# Designing a minibinder for an archaeal plasmid stabilization protein

Our target is a plasmid stabilization protein from Archaea, and the sequence here may be just one domain of it.

Target sequence: MSYEVLIAAEINEFLQNRSGKTRGIIKENLKKLEENPYPGGGPGDRERLPLKGEKRFRMHIGGTWTAFYSILEDEREIRISEILPIGEAHKKYGY

The starting design is a 70-residue minibinder with a helix, a short strand flanked by loops, and two more helices. Modelling finds no reliable way to seat it on the target.

Starting sequence: QVSPDRLVRHIVDFARRGDPDRQLYVPLSADDSIQRIVYGVAVVLARDGLMSEEEYEEAAREQLRRHLAQ

Predicted starting complex, target first:
Amino acid sequence: MSYEVLIAAEINEFLQNRSGKTRGIIKENLKKLEENPYPGGGPGDRERLPLKGEKRFRMHIGGTWTAFYSILEDEREIRISEILPIGEAHKKYGY
Amino acid sequence: QVSPDRLVRHIVDFARRGDPDRQLYVPLSADDSIQRIVYGVAVVLARDGLMSEEEYEEAAREQLRRHLAQ
Repeated sequence: MSYEVLIAAEINEFLQNRSGKTRGIIKENLKKLEENPYPGGGPGDRERLPLKGEKRFRMHIGGTWTAFYSILEDEREIRISEILPIGEAHKKYGY
Repeated sequence: QVSPDRLVRHIVDFARRGDPDRQLYVPLSADDSIQRIVYGVAVVLARDGLMSEEEYEEAAREQLRRHLAQ
């Protein structure tokens, strides 16, 4: 059973300002979360964040981008709340 | 393939105060024109703040239907 991937509207606007190639690469990678949003068993591109009160995760995309998301198991949804360049993600959150 | 029911749900979730996730979420698979309409409808509905949940659902469906009919 797969998940539905959703993206925050403000982040989708950011994607529309990217080149079609970059937008496609990001969307193709995010689509992988439909099958398995949890870390482990793969190339290590997903990680659970040590944040209080919520299960929050990050996914590295091609050494360039980091996407932050939550898993809503009851709804079977993955909600992408933020996408940052990998250096900015490290600076802001340490990941 | 993005269903209208899913779009309406996300619009209503955004417009209601007290939702723990206040961001408007749209399906990654929705095309750009649909996402722009969903965002515009959600912003308009969020300004009102006086509608019942059923009224938000009806308004969202009406706006989506009008766009899809064109």

All structures and binding outcomes here are predictions from modelled interfaces, not measurements. Each variant is built from the baseline, the best design so far, and compared with it. Substitutions are always in the binder.

## 1. V26L and Q35F

With V26L and Q35F, predicted affinity is higher. The binder now has a defined position: L26, in its strand, forms a backbone hydrogen bond with target I7, while F35, in the second helix, rests against target A9 and N12.

Phenylalanine offers a broad nonpolar face that glutamine lacks, which plausibly suits the small, hydrophobic A9. Since the substitutions arrive together, neither can take sole credit. Both enter the baseline.

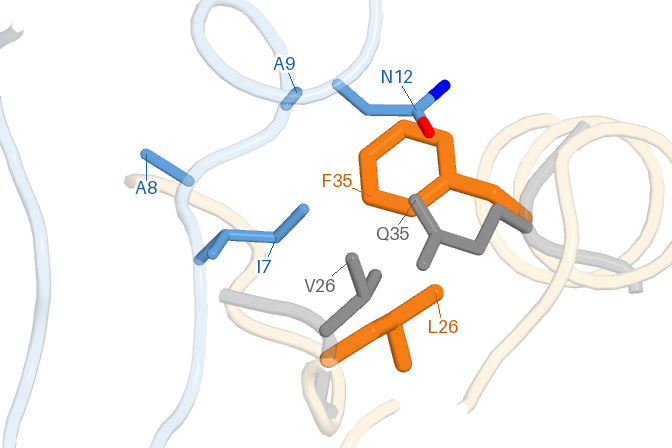
V26L and Q35F near target I7, A8, A9 and N12, with old side chains in gray, new ones in orange and target residues in blue. Dashes in these pictures mark polar contacts in a single prediction; the text goes by what most predictions agree on, which may be fewer bonds.

## 2. L24Y and L26Y

The pair L24Y and L26Y is expected to hurt badly. In the baseline, loop residue L24 and strand residue L26 make backbone hydrogen bonds with target A9 and I7, respectively. With tyrosines there, the binder has no dependable placement.

Tyrosine has the same backbone groups as leucine, so the likely problem is fitting the larger rings while keeping the chains close. Both leucines stay.

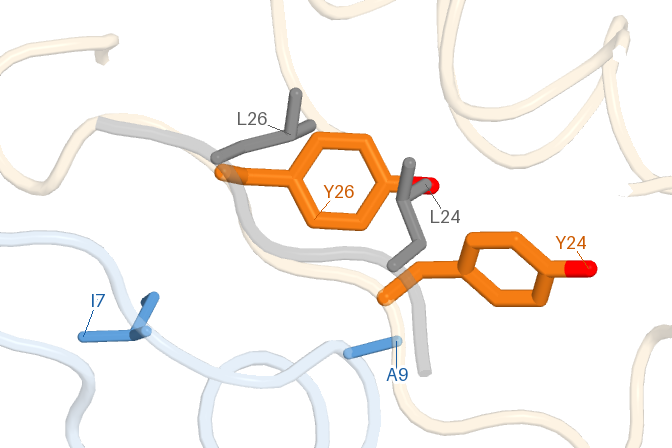
L24Y and L26Y beside target I7 and A9.

## 3. L26M and L28W

Combining L26M with L28W gives what is expected to be a much weaker binder. L28, in the loop after the strand, normally hydrogen-bonds to the backbone of target V5 and nestles among V5, I7, K27, L30 and K31. The variant has no settled binding mode to preserve this or the bond from position 26 to I7.

Tryptophan may be too large for the space leucine fills, though the flexible methionine could also contribute. Neither is kept.

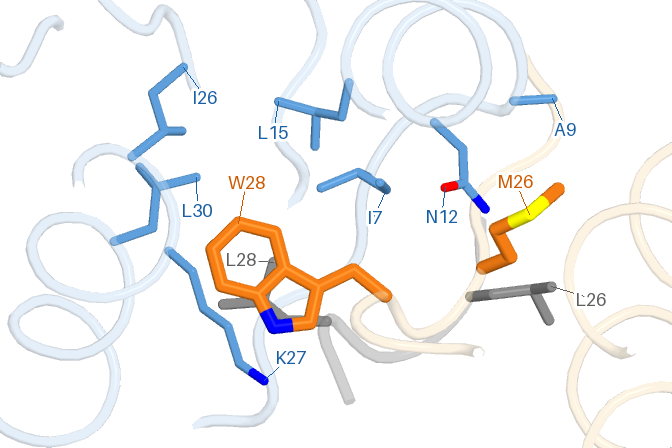
L26M and L28W with nearby target residues, including I7, K27 and L30.

## 4. E53P

On its own, E53P is predicted to destabilize the complex. E53 lies in the third helix and has no consistent contact with the target, yet the proline variant cannot be docked with confidence.

The contacts do not explain this. Proline restricts the backbone and lacks an amide hydrogen, so it may disturb the binder's own fold. E53 remains.

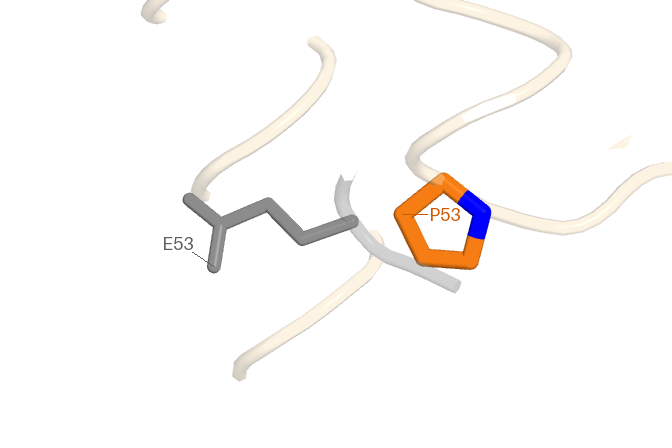
E53P, laid onto the baseline's pose, with no target residue close enough to draw.

## 5. Y25F

Predicted affinity is much higher with Y25F. In the binder's strand, Y25 lies against target L6, I7, A8 and R79. F25 keeps those neighbors and adds S81. Nearby, binder Q23 now touches S81 and hydrogen-bonds to its backbone, while binder P27 loses contact with L6.

The only chemical change is removal of a hydroxyl. A reasonable inference is that this largely nonpolar patch accommodates the ring better without a polar tip, letting the adjacent loop settle too. F25 joins the baseline.

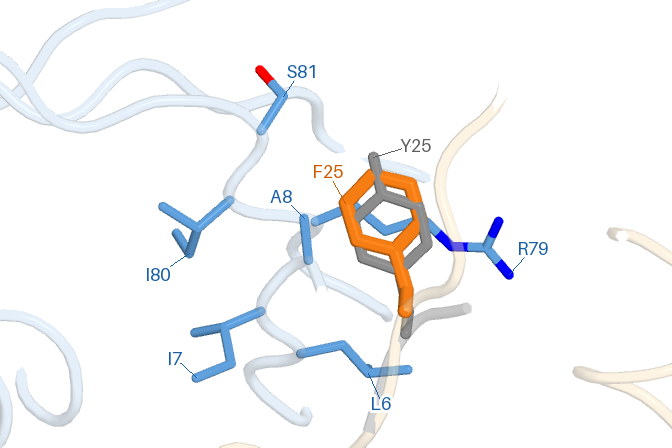
Y25F among target L6, I7, A8, R79, I80 and S81.

## 6. Q23K and F35Q

Together, Q23K and F35Q are predicted to destabilize the complex substantially. In the loop, K23 keeps Q23's contact with target A8 and forms a salt bridge with E10, but gives up S81 and its hydrogen bond. In the helix, Q35 touches only N12, whereas F35 also reaches I7 and A9.

Other contacts shift: binder D32 switches its hydrogen bond from target N12 to Q16, P27 moves from E4 to L6, and L24 leans on A9. The new salt bridge apparently cannot offset the losses, though we cannot divide the blame between the substitutions. The baseline stands.

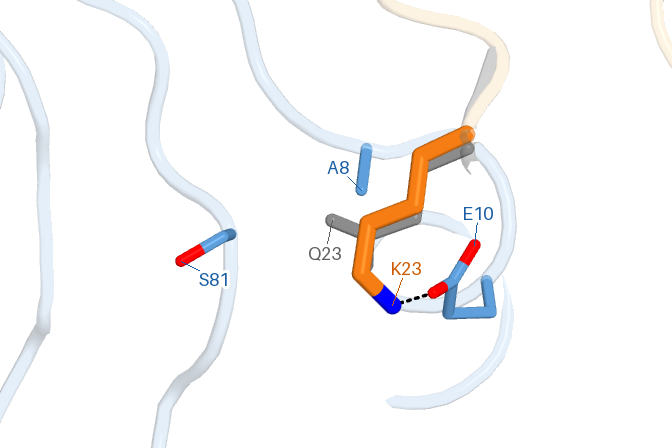
Q23K near target A8, E10 and S81.

## 7. P27T and Y39S

A variant carrying P27T and Y39S has far lower predicted affinity. Before, strand residue P27 touches target E4, and Y39 in the second helix covers A9. Afterwards, the model offers no reliable arrangement of the complex.

Threonine gives up proline's rigidity, and serine is probably too short to replace the aromatic contact. Either could matter, and both are dropped.

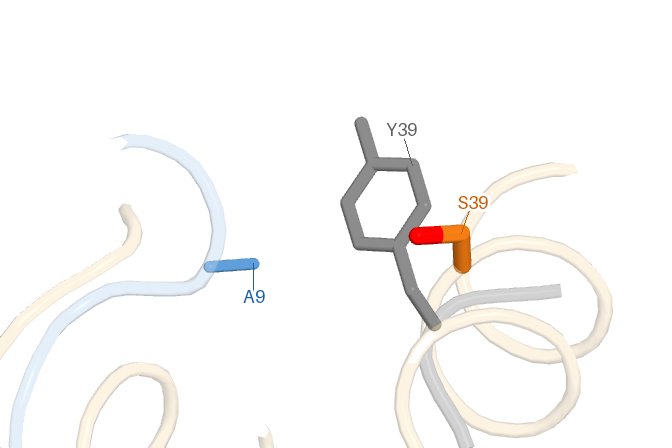
Y39S near target A9, with the variant laid onto the baseline's pose.

## 8. R6V, D32T and Y39W

The combination of R6V, D32T and Y39W is expected to hurt considerably. In the baseline, R6 in the first helix forms salt bridges with target E4 and E77. D32 in the second helix hydrogen-bonds to N12 and touches Q16, and Y39 meets A9. The variant's placement becomes uncertain.

Valine cannot make salt bridges, threonine changes the hydrogen-bonding geometry, and tryptophan needs more room. All are possible causes, and none of the substitutions is retained.

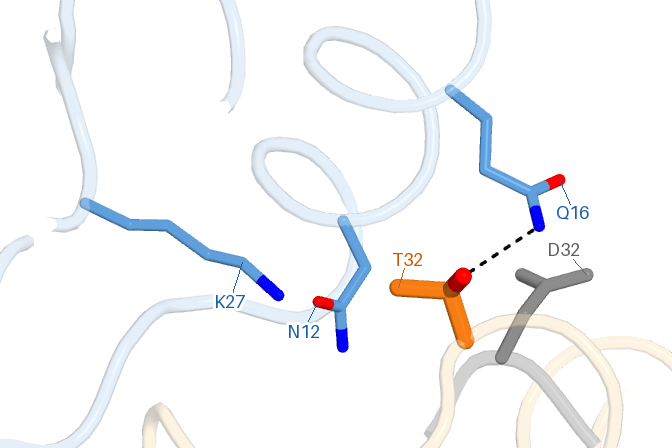
D32T with target N12, Q16 and K27.

## 9. L28F and F35L

Swapping side chains through L28F and F35L is expected to make a far weaker binder. L28 had sat among target V5, I7, K27 and L30, and F35 against I7, A9 and N12. No convincing docking survives the exchange.

The overall composition is unchanged, which suggests that shape matters as well as hydrophobicity. A ring may crowd position 28, or leucine may cover too little at 35. We keep the baseline.

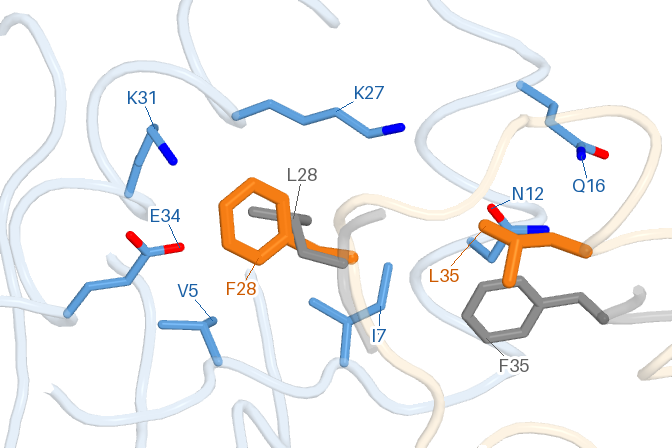
L28F and F35L with target residues including V5, I7, N12, K27 and K31.

## 10. R9K, I34Q and E58R

R9K, I34Q and E58R are collectively expected to help. In the first helix, R9 had no persistent target contact, while K9 forms a salt bridge with E77, although it also approaches the positively charged R79. Positions 34 and 58, in the second and third helices, make no steady contact before or after.

Binder R6 loses its own bridge to E77, so that pairing essentially changes hands. Binder L24 gains contact with target A9, and L28 stops resting against V5. These trades do not clearly explain the gain, and all three substitutions go forward.

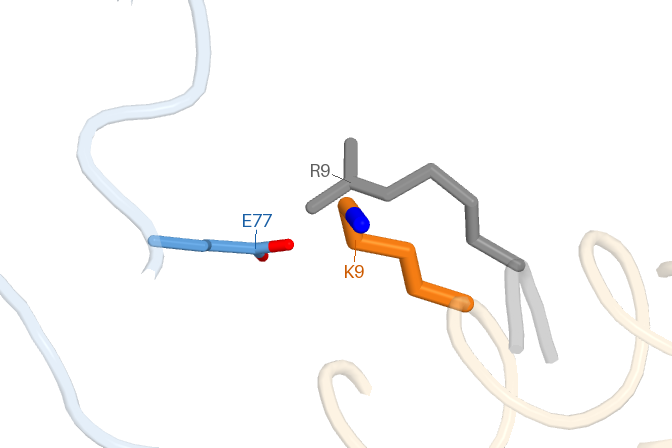
R9K beside target E77.

## 11. R6E and K9Y

With R6E and K9Y, predicted affinity is about the same. E6 replaces a salt bridge to target E4 with a close approach of negative charges. Y9 only grazes E75 and E77, giving up lysine's bridge to E77 but also its proximity to R79.

On charge alone we might expect a penalty. Its absence suggests these first-helix salt bridges contribute little overall. The baseline is unchanged.

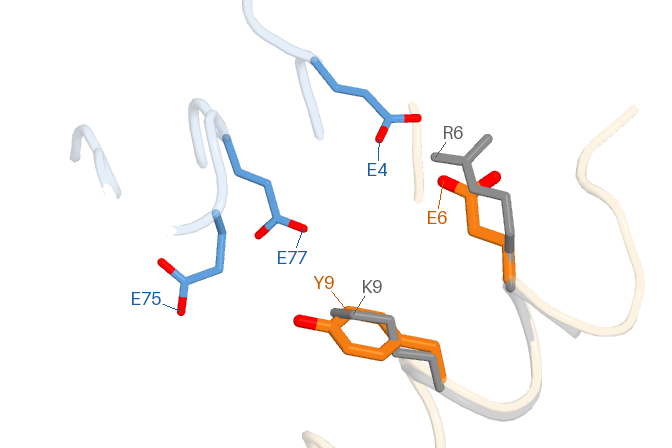
R6E and K9Y near target E4, E75 and E77.

## 12. D13E and Y39H

Introducing D13E and Y39H is predicted to stabilize the complex. D13, in the first helix, only brushes target R79, whereas E13 forms a salt bridge with it. Y39 has just a glancing contact with A9 in this baseline, and H39 sits more fully against it. Binder P27 regains contact with target L6 as binder H10 loses it.

Glutamate's extra methylene plausibly supplies the reach, and the smaller histidine ring may fit A9 better. Their contributions cannot be separated, and both are adopted.

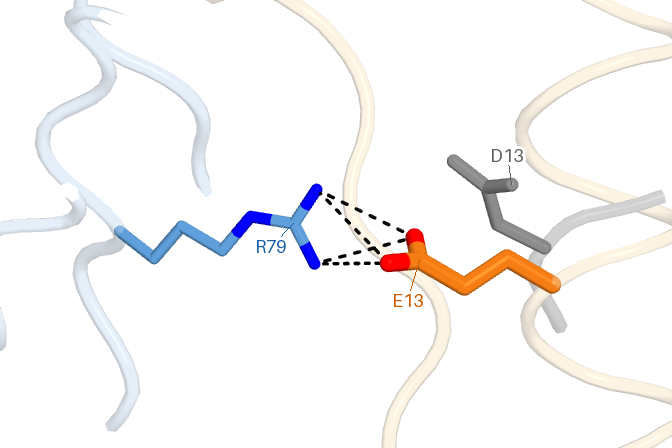
D13E next to target R79.

## 13. F25K and F35L

Predicted affinity is much lower after F25K and F35L. The baseline's F25 spans target L6, I7, A8, R79 and S81, and F35 covers I7, A9 and N12. Without these rings, the binder has no well-defined position.

Lysine would bring a positive charge to a mostly nonpolar patch beside R79, a likely mismatch, while leucine offers less surface than phenylalanine. Both phenylalanines stay.

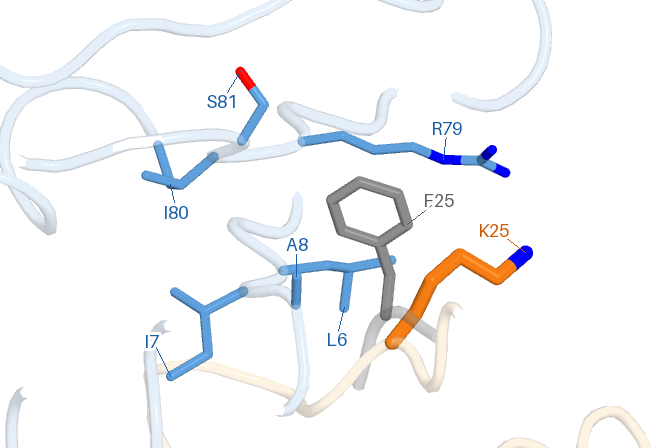
F25K among target L6, I7, A8, R79, I80 and S81.

## 14. S29E, D31S and S33R

S29E, D31S and S33R leave predicted affinity essentially unchanged. None of the original residues, in the loop and early second helix, holds a steady target contact, and neither do S31 and R33. E29 approaches the like-charged target E4, while binder K9 recovers a salt bridge with E77 that had lapsed in the baseline.

These positions appear tolerant, though small effects could be cancelling. The substitutions are not carried forward.

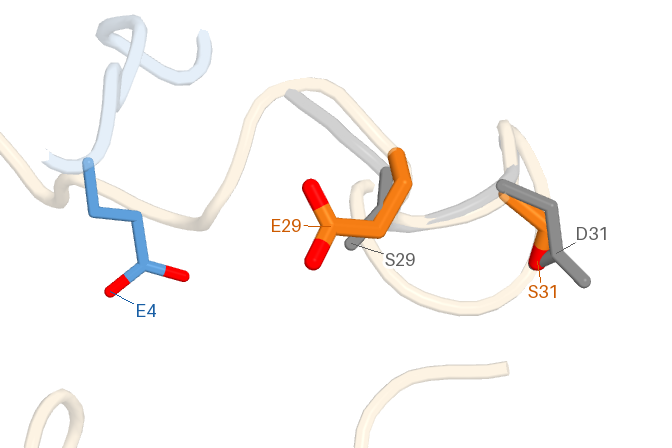
S29E and D31S with target E4.

## 15. R22P

The single substitution R22P is expected to hurt. Neither arginine nor proline at this loop position makes lasting contact with the target, so the contacts offer no explanation.

Proline might constrain the loop that presents binder Q23, L24 and F25. R22 is retained.

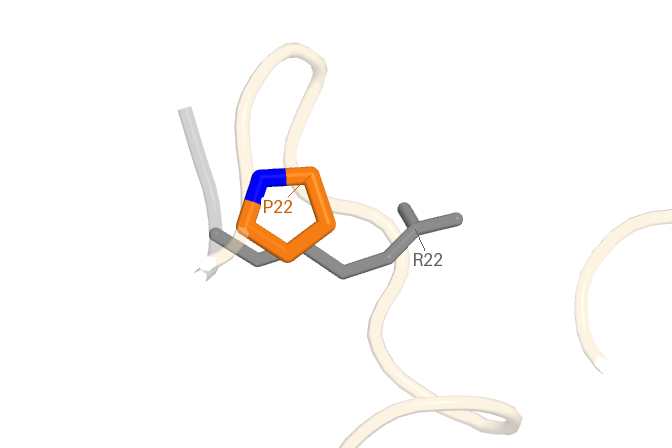
R22P, with no target residue close enough to draw.

## 16. A59L and Q63A

A59L with Q63A makes little difference to predicted affinity. Both positions lie in the third helix, without steady target contacts in either version. Binder Q23 gains a hydrogen bond to target E10, but this brings no clear overall benefit, and the baseline stays.

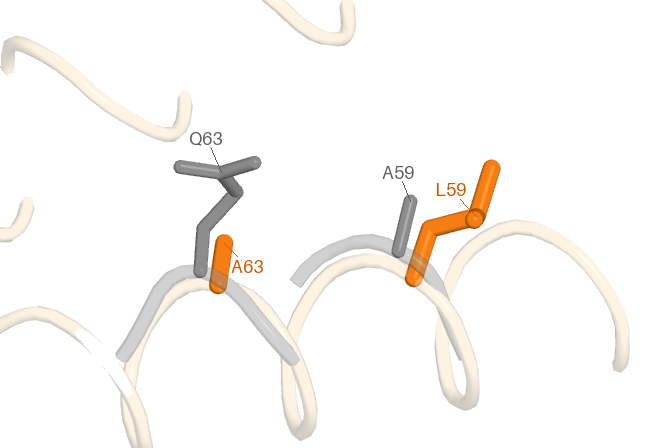
A59L and Q63A, with no target residue near enough to be shown.

## What this target wants from a binder

The best design is variant 12, which carries R9K, D13E, Y25F, V26L, I34Q, Q35F, Y39H and E58R. It has a confidently modelled interface and is expected to be a much stronger binder than the start.

Final sequence: QVSPDRLVKHIVEFARRGDPDRQLFLPLSADDSQFRIVHGVAVVLARDGLMSEEEYERAAREQLRRHLAQ

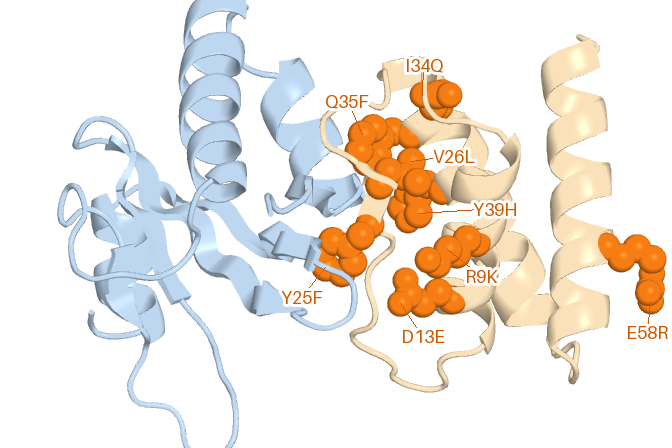
The final complex, with the target in pale blue, the binder in pale orange and side chains that differ from the start as orange spheres.

The predictions favor a binder that runs along the target's first strand, with backbone hydrogen bonds from binder L24, L26 and L28 to target A9, I7 and V5. The clearest side-chain preference is phenylalanine over tyrosine at binder position 25, against target L6, I7, A8, R79 and S81.

The other preferences come from combined substitutions and are less certain. They point to leucines at 24, 26 and 28, with L28 tucked among target V5, I7, K27 and K31, and to proline at 27 against E4 and L6. The second helix does best with phenylalanine at 35 over target I7, A9 and N12, and a compact ring such as histidine at 39 over A9.

Around this core, the favored design has binder Q23 hydrogen-bonding to target S81, D32 to N12, and E13 pairing with R79. Charges at binder positions 6 and 9 seem more negotiable.

The predictions argue against bulky aromatics in place of those leucines, against giving up the rings at 25 and 35, and against proline at 22 or 53, even though neither position steadily touches the target.